# A nanobody against an MmcQ-like protein: substitutions at the interface, worked through

One methionine stands out on this target, an MmcQ-like protein from Zetaproteobacteria. It sits on a helix, and four small, greasy side chains of the starting nanobody gather around it. Acidic residues lie to one side, and a lysine and a leucine to the other.

Target: MNFQPNPTIEALVLAKKGAEKSYPFGPDAAVYKVKGKMFALMGSIGINLKCDPDEAIIYRSMFEGVTPAYHMNKEHWNSVTLNCDVPEDLIEKMINDSYQLVVAKLPKKDREHL

Starting nanobody: EVQLQESGGGLVQAGGSLRLSCAASGSLSRFSIIGWYRQAPGKQREVVAVIIGESIPAYVDSVKGRFTISRDNAKNTVYLQMNSLKPEDTAVYYCNVRYRDEPGRKEWGKGTLVTVSS

In silico complex, binder last:
Amino acid sequence: MNFQPNPTIEALVLAKKGAEKSYPFGPDAAVYKVKGKMFALMGSIGINLKCDPDEAIIYRSMFEGVTPAYHMNKEHWNSVTLNCDVPEDLIEKMINDSYQLVVAKLPKKDREHL
Amino acid sequence: EVQLQESGGGLVQAGGSLRLSCAASGSLSRFSIIGWYRQAPGKQREVVAVIIGESIPAYVDSVKGRFTISRDNAKNTVYLQMNSLKPEDTAVYYCNVRYRDEPGRKEWGKGTLVTVSS
């Protein structure tokens, strides 16, 4: 069976202004970028999201479904397992935060054209 | 910049209850995460319970079912209701806030001692 992103979670990701989906690593992971910078990566069991390092430690302490992201900067990226113990409203918050962290580091010119 | 004042600590026998309060000098709506940490003698400070955003509570496994975090926005106060206390809950308990719009900025209270005797 071919991978398809979780539709409820993908809708939250794609609602972010300027979000663009692609498959740069092949068909088994969807990558979501804003102005060419990744803010989310969704695979079959979960979504990887950028996070403040101190907050990442809190979430990992509180939720079985939050772990360090594989193949990413573990201080700044979490893997969030879907259909686990992380409530959907927290996943939405984490998506919004990841997007804002990425947007905050964009060149001013790119931020202004969102 | 926000001042945090904890209260409610004390000596209690195992199985007992305490309610901790943390009064903030400003609106709780400024914070993305509000929570309680604790530090036992010779141990590192550890997170106990948090409210994420306005209303999402989360707890470490060792306190689930026994502790309840809540907030009163009108009083700018955060509470930790601690039930079924055990000697291993003995620690100084600290209130902590993390600012929503200022990444990395946080404030700590001075702490309140909880001692659970057997």
């Amino acid at each position: 069976m071919n991978f398809q992103p979780n539709p409820t979670i993908e809708a939250l990701v794609l609602a972010k202004k300027g979000a663009e989906k692609s498959y740069p690593f092949g068909p088994d992971a969807a990558v979501y970028k804003v102005k060419g910078k990744m803010f989310a990566l969704m695979g079959s069991i979960g979504i990887n999201l950028k996070c403040d390092p101190d907050e990442a430690i809190i979430y990992r302490s509180m939720f079985e479904g939050v772990t360090p992201a594989y193949h990413m900067n573990k201080e700044h990226w979490n893997s969030v397992t879907l259909n686990c113990d992380v409530p959907e409203d927290l996943i939405e918050k984490m998506i919004n935060d990841s997007y804002q962290l990425v947007v905050a580091k964009l060149p001013k010119k790119d931020r202004e054209h969102l | 910049e926000v001042q945090l004042q904890e209260s409610g600590g004390g000596l209690v026998q195992a199985g007992g209850s305490l309610r901790l309060s943390c009064a903030a000098s400003g609106s709780l709506s400024r914070f993305s995460i509000i929570g309680w940490y604790r530090q036992a003698p010779g141990k590192q400070r550890e997170v106990v319970a948090v409210i994420i955003g306005e209303s999402i509570p989360a707890y470490v496994d060792s306190v689930k079912g026994r502790f309840t975090i809540s907030r009163d926005n009108a009083k700018n106060t955060v509470y930790l209701q601690m039930n079924s206390l055990k000697p291993e809950d003995t620690a100084v308990y600290y209130c902590n806030v993390r600012y929503r719009d200022e990444p990395g900025r946080k404030e700590w209270g001075k702490g309140t001692l909880v001692t659970v005797s057997s």

Numbering is sequential along each chain. The methionine is target Met62, touched by binder Val47, Val50, Ala58 and Val60. Binder Ile33 and Ile52 cover neighbouring target Tyr59, while binder Arg98 and Lys106 form salt bridges with target Asp54. Structures and outcomes alike are computed, by predicting each complex and judging its interface; nothing is measured, and real binding is unknown. Each step changes the best design so far, called the parent.

1. Step 1 makes the substitutions I33N + G53D. In the parent, Ile33 (CDR1) packs against target Glu55, Ile58 and Tyr59, while Gly53 (CDR2) only grazes target Lys93. What do a polar residue at 33 and an acid at 53 do?
Prediction: the pair is predicted to weaken binding greatly, and the parent stays. The model finds no dependable placement for the binder, so no new contacts can be read. Polar Asn33 probably suits the greasy Ile58 and Tyr59 poorly, but the two effects cannot be separated.

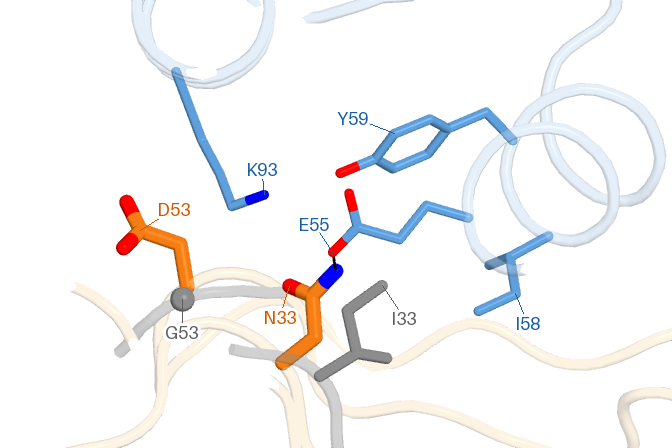
Close-up of I33N + G53D, with old binder side chains gray, new ones orange, and target Glu55, Ile58, Tyr59 and Lys93 blue. Here and below, any dashes link polar atoms that lie close in one sampled model; some don't hold up in repeat predictions, and the text doesn't count them.

2. Step 2 is I34L. Ile34 is in CDR1, next to Ile33, but has no lasting contact with the target. Does its shape matter?
Prediction: computed binding is essentially unchanged, so the parent is kept. Leu34 does not reach the target either. Swapping one greasy side chain for another of equal size, away from the contact surface, probably changes little.

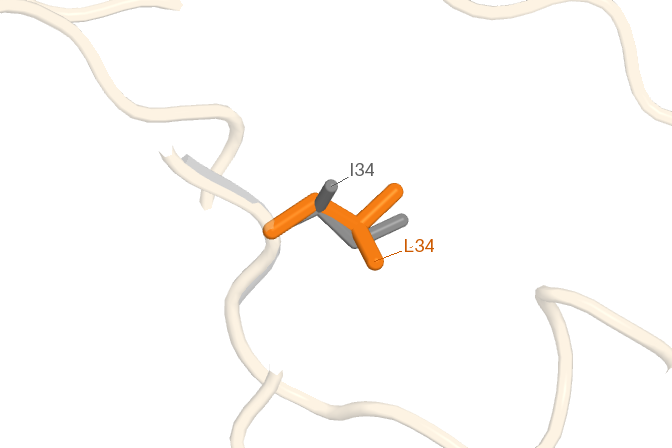
Close-up of I34L, with no target residue near enough to be drawn.

3. Step 3 combines S32D + A58Y. Ser32 (CDR1) hydrogen-bonds to target Glu55, and Ala58 (CDR2) packs on target Met62 and Phe63. Can a charge and a large aromatic ring improve on them?
Prediction: binding is expected to stay about level, and the parent remains. The binder shifts on the target. Asp32 forms a salt bridge with target Lys93 but sits near the like-charged Asp97; Tyr58 packs on Ile58, Ser61 and Met62 and hydrogen-bonds to Ser61. Meanwhile Val47 and Val50 lose Met62, and Ile33 loses Tyr59. Gains and losses seem to cancel.

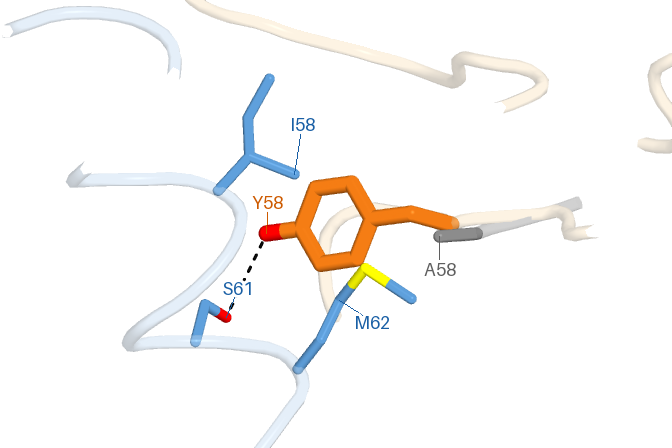
Close-up of A58Y, with the old binder laid onto the new pose and target Ile58, Ser61 and Met62 shown.

4. Step 4 is I52M. Ile52, in CDR2, packs on target Tyr59, Leu90 and Lys93. Is any greasy side chain good enough here?
Prediction: the substitution is predicted to destabilize the complex, so the parent stands. Met52 keeps Tyr59 and Leu90 and adds Phe63, but gives up Lys93. Elsewhere, Arg98 loses its salt bridge with Asp54. As methionine is also greasy, polarity is not the problem; the lost charge pairing may be part of it.

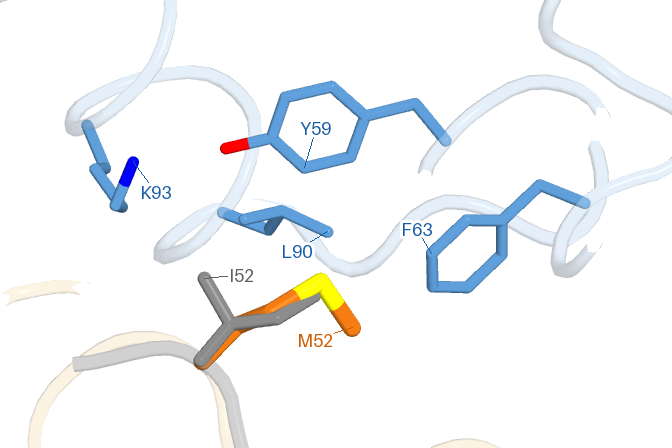
Close-up of I52M beside target Tyr59, Phe63, Leu90 and Lys93.

5. Step 5 joins I33R + V50L. Ile33 packs on target Glu55, Ile58 and Tyr59; Val50 (CDR2) packs on target Ile58 and Met62. What follows from a long charged residue at 33 and a larger greasy one at 50?
Prediction: a large predicted loss, with the parent retained. Again the binder has no reliable modelled position. Arg33 could in principle pair with Glu55, but its charge probably sits badly against Ile58 and Tyr59. The share owed to Leu50 is unclear from this step.

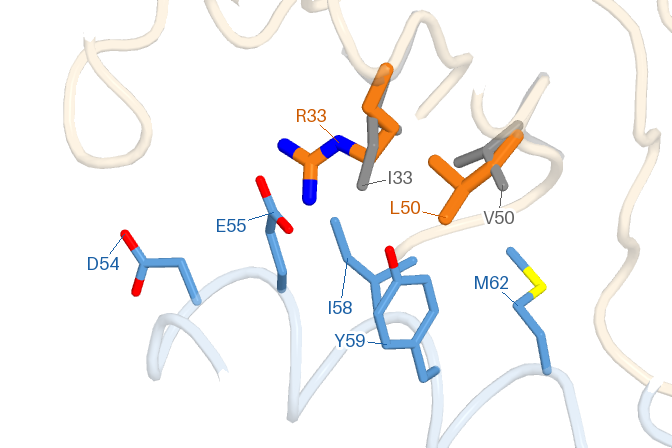
Close-up of I33R + V50L, laid onto the earlier design's pose, with target Asp54, Glu55, Ile58, Tyr59 and Met62.

6. Step 6 is V50L alone, replacing the Val50 that touches target Ile58 and Met62. Does one extra carbon matter?
Prediction: computed binding goes down, and the parent is unchanged. Leu50 holds Met62 but loses Ile58. Ile33 also loses Glu55, and Ile52 loses Tyr59 and Lys93, despite new contacts from Ser32, Ile56 and Pro103. The larger side chain probably crowds a tight spot. Since this loss is smaller than that of step 5, I33R likely did harm there too.

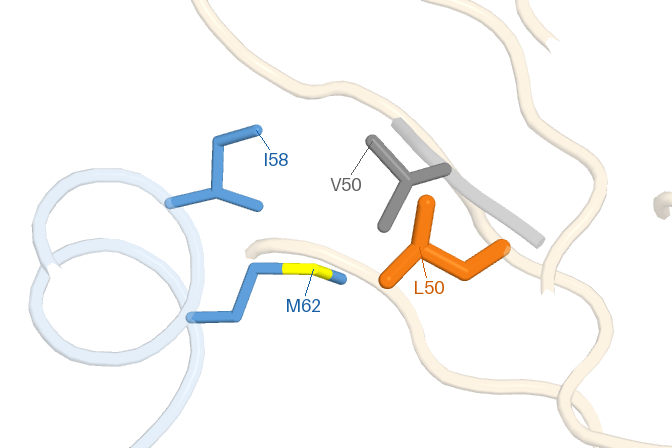
Close-up of V50L beside target Ile58 and Met62.

7. Step 7 is G104D. Gly104, in CDR3, lightly brushes target Asp52. What happens when an acid takes its place?
Prediction: the complex is expected to be about as stable as before, and the parent carries on. Asp104 has no lasting target contact. Like charges may keep it from Asp52, but the glycine had little contact to lose.

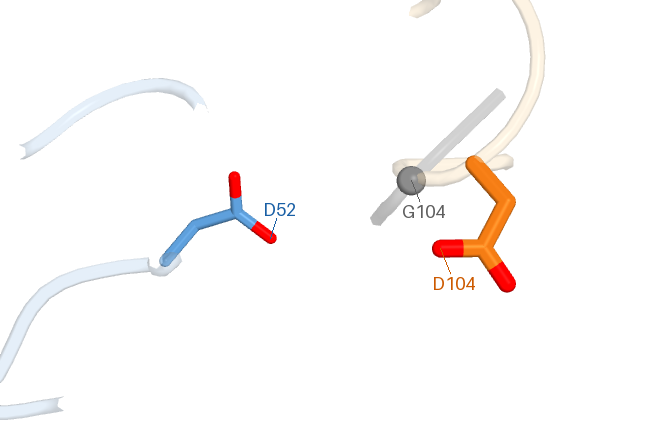
Close-up of G104D near target Asp52.

8. Step 8 is R98Y. Arg98, in CDR3, forms a salt bridge with target Asp54 and packs on target Ile58. Can an aromatic ring replace the charge?
Prediction: the substitution is expected to hurt, and the parent holds. Tyr98 packs on Asp54, Glu55 and Ile58, so contact is not lacking. What is missing is the positive charge, the likely reason for the loss beside two acids.

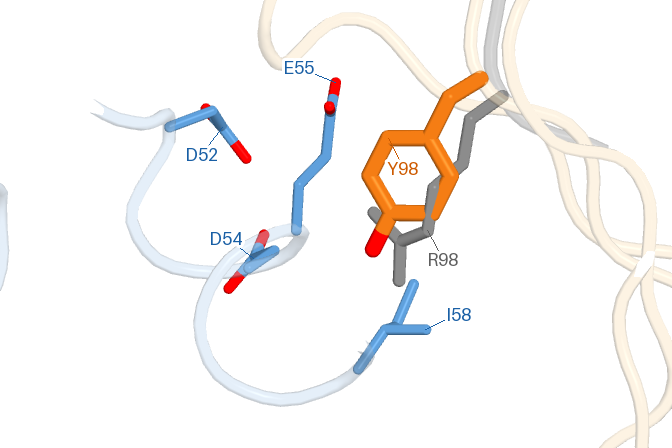
Close-up of R98Y beside target Asp52, Asp54, Glu55 and Ile58.

9. Step 9 is A58G, which removes the small side chain packed on target Met62 and Phe63. Is a single methyl group worth keeping?
Prediction: the change is predicted to weaken binding, so the parent keeps Ala58. Gly58 retains only a faint touch on Met62 and none on Phe63. Losing that bit of greasy surface is the probable cause.

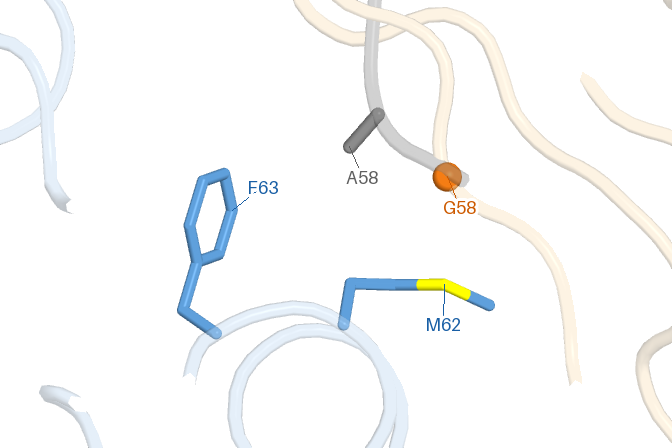
Close-up of A58G beside target Met62 and Phe63.

10. Step 10 pairs I33V + I52L. Ile33 contacts target Glu55, Ile58 and Tyr59; Ile52 contacts target Tyr59, Leu90 and Lys93. Both replacements are greasy. Is that enough?
Prediction: there is a predicted loss, and the parent stays in place. Val33 keeps only Glu55. Leu52 keeps all its contacts and adds Phe63, and the backbone of Gly104 gains a hydrogen bond to Asp52. The shorter Val33 may be what costs most, though the pair leaves this unproven.

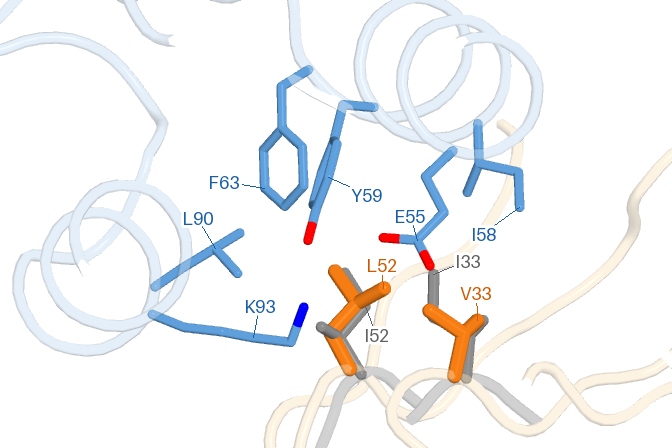
Close-up of I33V + I52L beside target Glu55, Ile58, Tyr59, Phe63, Leu90 and Lys93.

11. Step 11 combines I52Y + R98E. Ile52 packs on target Tyr59, Leu90 and Lys93, while Arg98 pairs with target Asp54 and packs on Ile58. What do a bulky ring and a reversed charge do together?
Prediction: computed binding goes down sharply, and the parent survives. No trustworthy arrangement emerges. Glu98 would place a negative charge near Asp54, a likely source of repulsion, but Tyr52 may contribute as well.

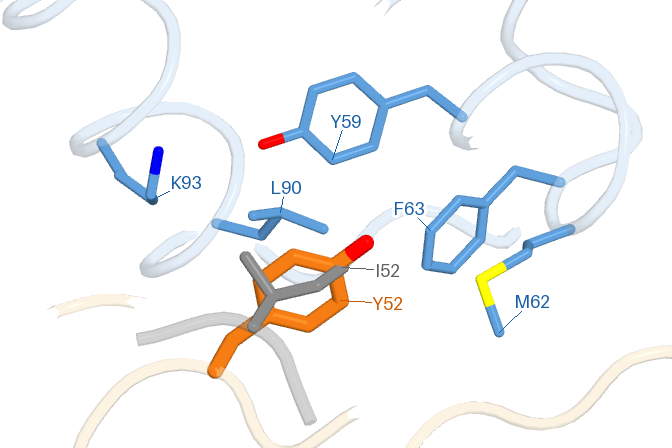
Close-up of I52Y beside target Tyr59, Met62, Phe63, Leu90 and Lys93.

12. Step 12 makes I33V + V50E. Ile33 packs on target Glu55, Ile58 and Tyr59, and Val50 on target Ile58 and Met62. Can position 50 carry a charge?
Prediction: the pair is predicted to destabilize the complex severely, leaving the parent as it was. The modelled binder has no settled position. A charged Glu50 against greasy Ile58 and Met62 is the likelier culprit, as I33V belonged to a milder loss in step 10.

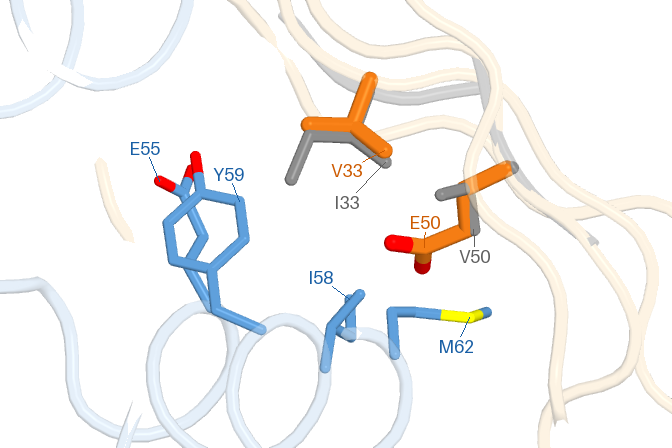
Close-up of I33V + V50E, laid onto the earlier design's pose, with target Glu55, Ile58, Tyr59 and Met62.

13. Step 13 is I33Q, at the Ile33 that packs on target Glu55, Ile58 and Tyr59. Does a polar side chain of useful length work here by itself?
Prediction: a large loss is predicted, and the parent is retained. Gln33 makes only slight contact with Ile58 and Tyr59, and none with Glu55. With no second substitution to blame, polarity at this greasy contact is the probable fault.

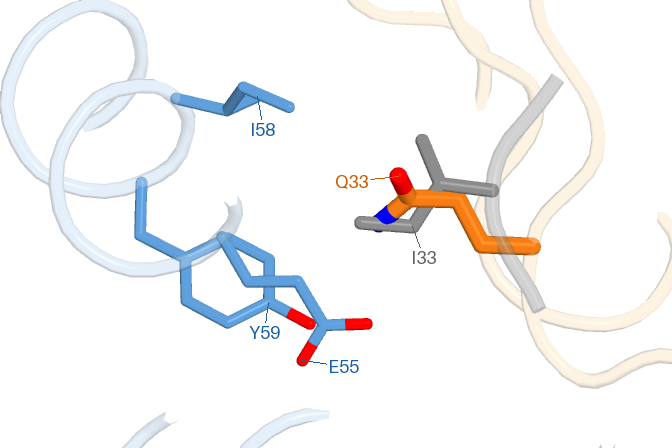
Close-up of I33Q beside target Glu55, Ile58 and Tyr59.

14. Step 14 joins G53L + E102D. Gly53 barely meets target Lys93, and Glu102 (CDR3) has no lasting contact. What do a greasy side chain at 53 and a shorter acid at 102 bring?
Prediction: the pair is predicted to strengthen binding and becomes the new parent. Leu53 packs on Asp89 and Lys93; Asp102 just reaches Gln100. Arg98 gains a salt bridge with Asp52, while Ile56 trades Asp89 and Leu90 for Pro87. Leu53's added surface is a plausible reason, but the pair shares the credit.

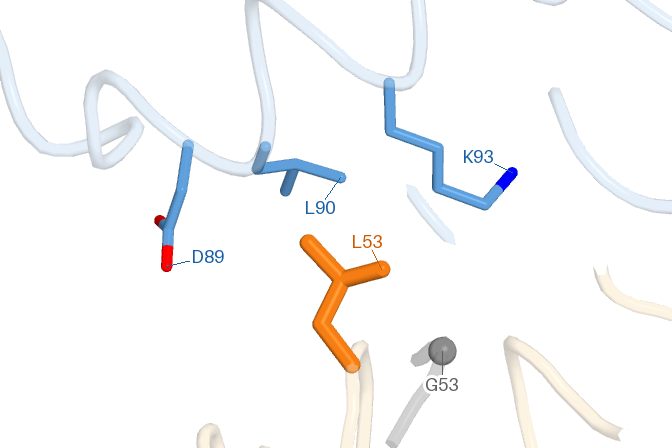
Close-up of G53L beside target Asp89, Leu90 and Lys93.

15. Step 15 is P57R, made on the parent with Leu53 and Asp102. Pro57, in CDR2, has no steady target contact. Can a residue outside the contact surface matter?
Prediction: the substitution is expected to help, and Arg57 is carried forward. Yet Arg57 does not settle against the target either; the only listed change is that Arg98 now also packs on Asp54. The contacts do not explain the gain.

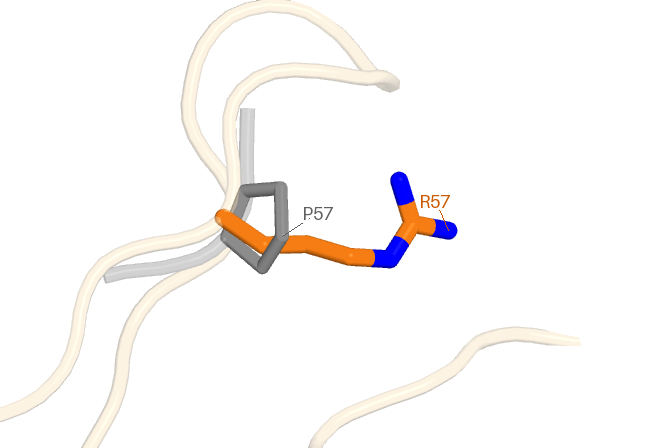
Close-up of P57R, with no target residue near enough to be drawn.

16. Step 16 makes L53G + R105K. Leu53 packs on target Asp89 and Lys93; Arg105 (CDR3) has no lasting contact. What happens with glycine at 53 and a different positive residue at 105?
Prediction: computed binding falls a long way, and the parent keeps Leu53 and Arg105. Neither new residue holds the target. Ile56 regains Asp89 and Leu90, but the hydrogen bond from the Asp101 backbone to Gln100 disappears. Losing Leu53's contacts probably matters, though R105K is not ruled out.

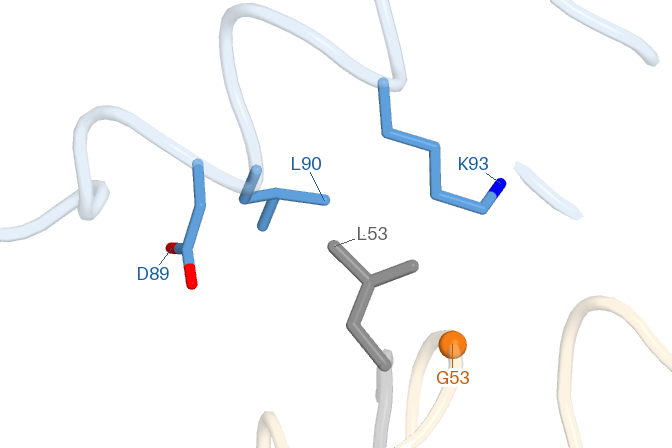
Close-up of L53G beside target Asp89, Leu90 and Lys93.

17. Step 17 is R98N. In this parent, Arg98 forms a salt bridge with target Asp52 and packs on target Asp54, Glu55 and Ile58. Will a short, neutral polar residue do?
Prediction: the substitution is predicted to weaken binding greatly, and the parent remains. Asn98 merely skims Glu55. Lys106 picks up a salt bridge with Asp52, but that does not make up the loss. Asparagine lacks both the charge and the reach of arginine, a likely explanation.

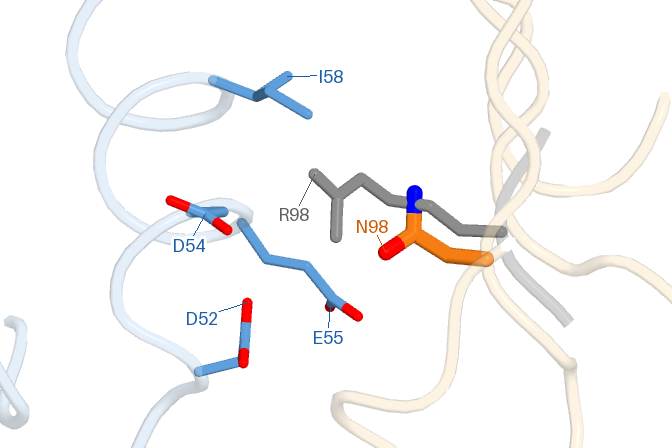
Close-up of R98N beside target Asp52, Asp54, Glu55 and Ile58.

18. Step 18 is P103I. Pro103, in CDR3, packs on target Asp97, Gln100 and Leu101. Does a larger, greasier side chain change anything?
Prediction: a gain is predicted, and Ile103 joins the parent. It touches the same three residues. Ile56 regains Leu90 and Ala58 regains Phe63, while Arg98 stops packing on Asp54 and Ile58, and the Asp101 backbone loses its hydrogen bond to Gln100. Fuller greasy packing may outweigh these losses, but the contacts do not settle it.

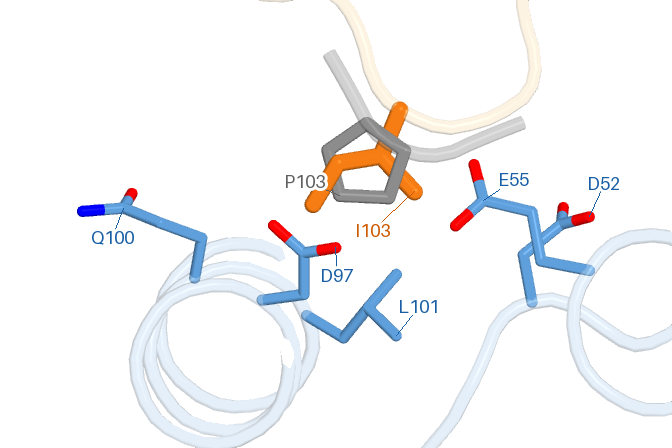
Close-up of P103I, with target Asp52, Glu55, Asp97, Gln100 and Leu101.

The overall best is this last parent, carrying G53L, E102D, P57R and P103I. Its computed binding is far stronger than the starting design's, and its modelled interface is confident.

Final nanobody: EVQLQESGGGLVQAGGSLRLSCAASGSLSRFSIIGWYRQAPGKQREVVAVIILESIRAYVDSVKGRFTISRDNAKNTVYLQMNSLKPEDTAVYYCNVRYRDDIGRKEWGKGTLVTVSS

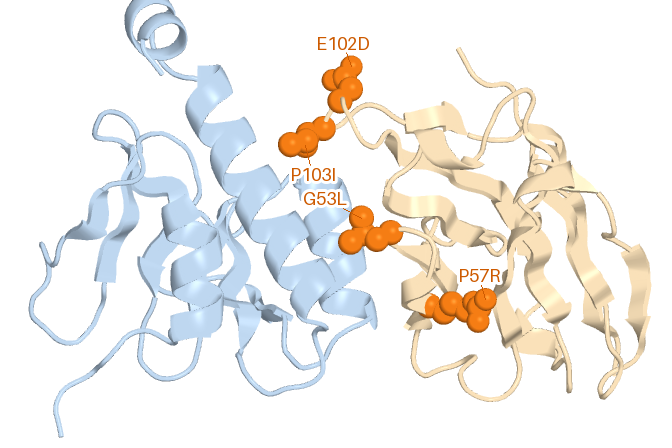
The whole final complex, target pale blue and binder pale orange, with the side chains that differ from the start as orange spheres.

What does this target want from a binder? The predictions favor a greasy centre with positive charge at its acidic edge. At 33, isoleucine is best supported: glutamine alone costs a lot, and every other replacement belonged to a losing pair. Position 50 favors compact valine over leucine, and glutamate there is suspect. Position 52 favors isoleucine over methionine; leucine and tyrosine also lost, but in pairs. At 58, alanine beats glycine, while tyrosine came out level alongside S32D.

Position 98 needs arginine's positive charge near target Asp52, Asp54 and Glu55; tyrosine and asparagine both fall short, and glutamate failed in a pair. Lys106 also pairs with Asp54 in the final model, though it was never varied, nor were Val47 and Val60 beside Met62. Leucine at 53 and isoleucine at 103 are favored at the rim, with the evidence for 53 coming only from pairs. Arginine at 57 helps for reasons the contacts do not show. Above all, the predictions advise against polar or charged side chains at 33, and against giving up the positive charge at 98.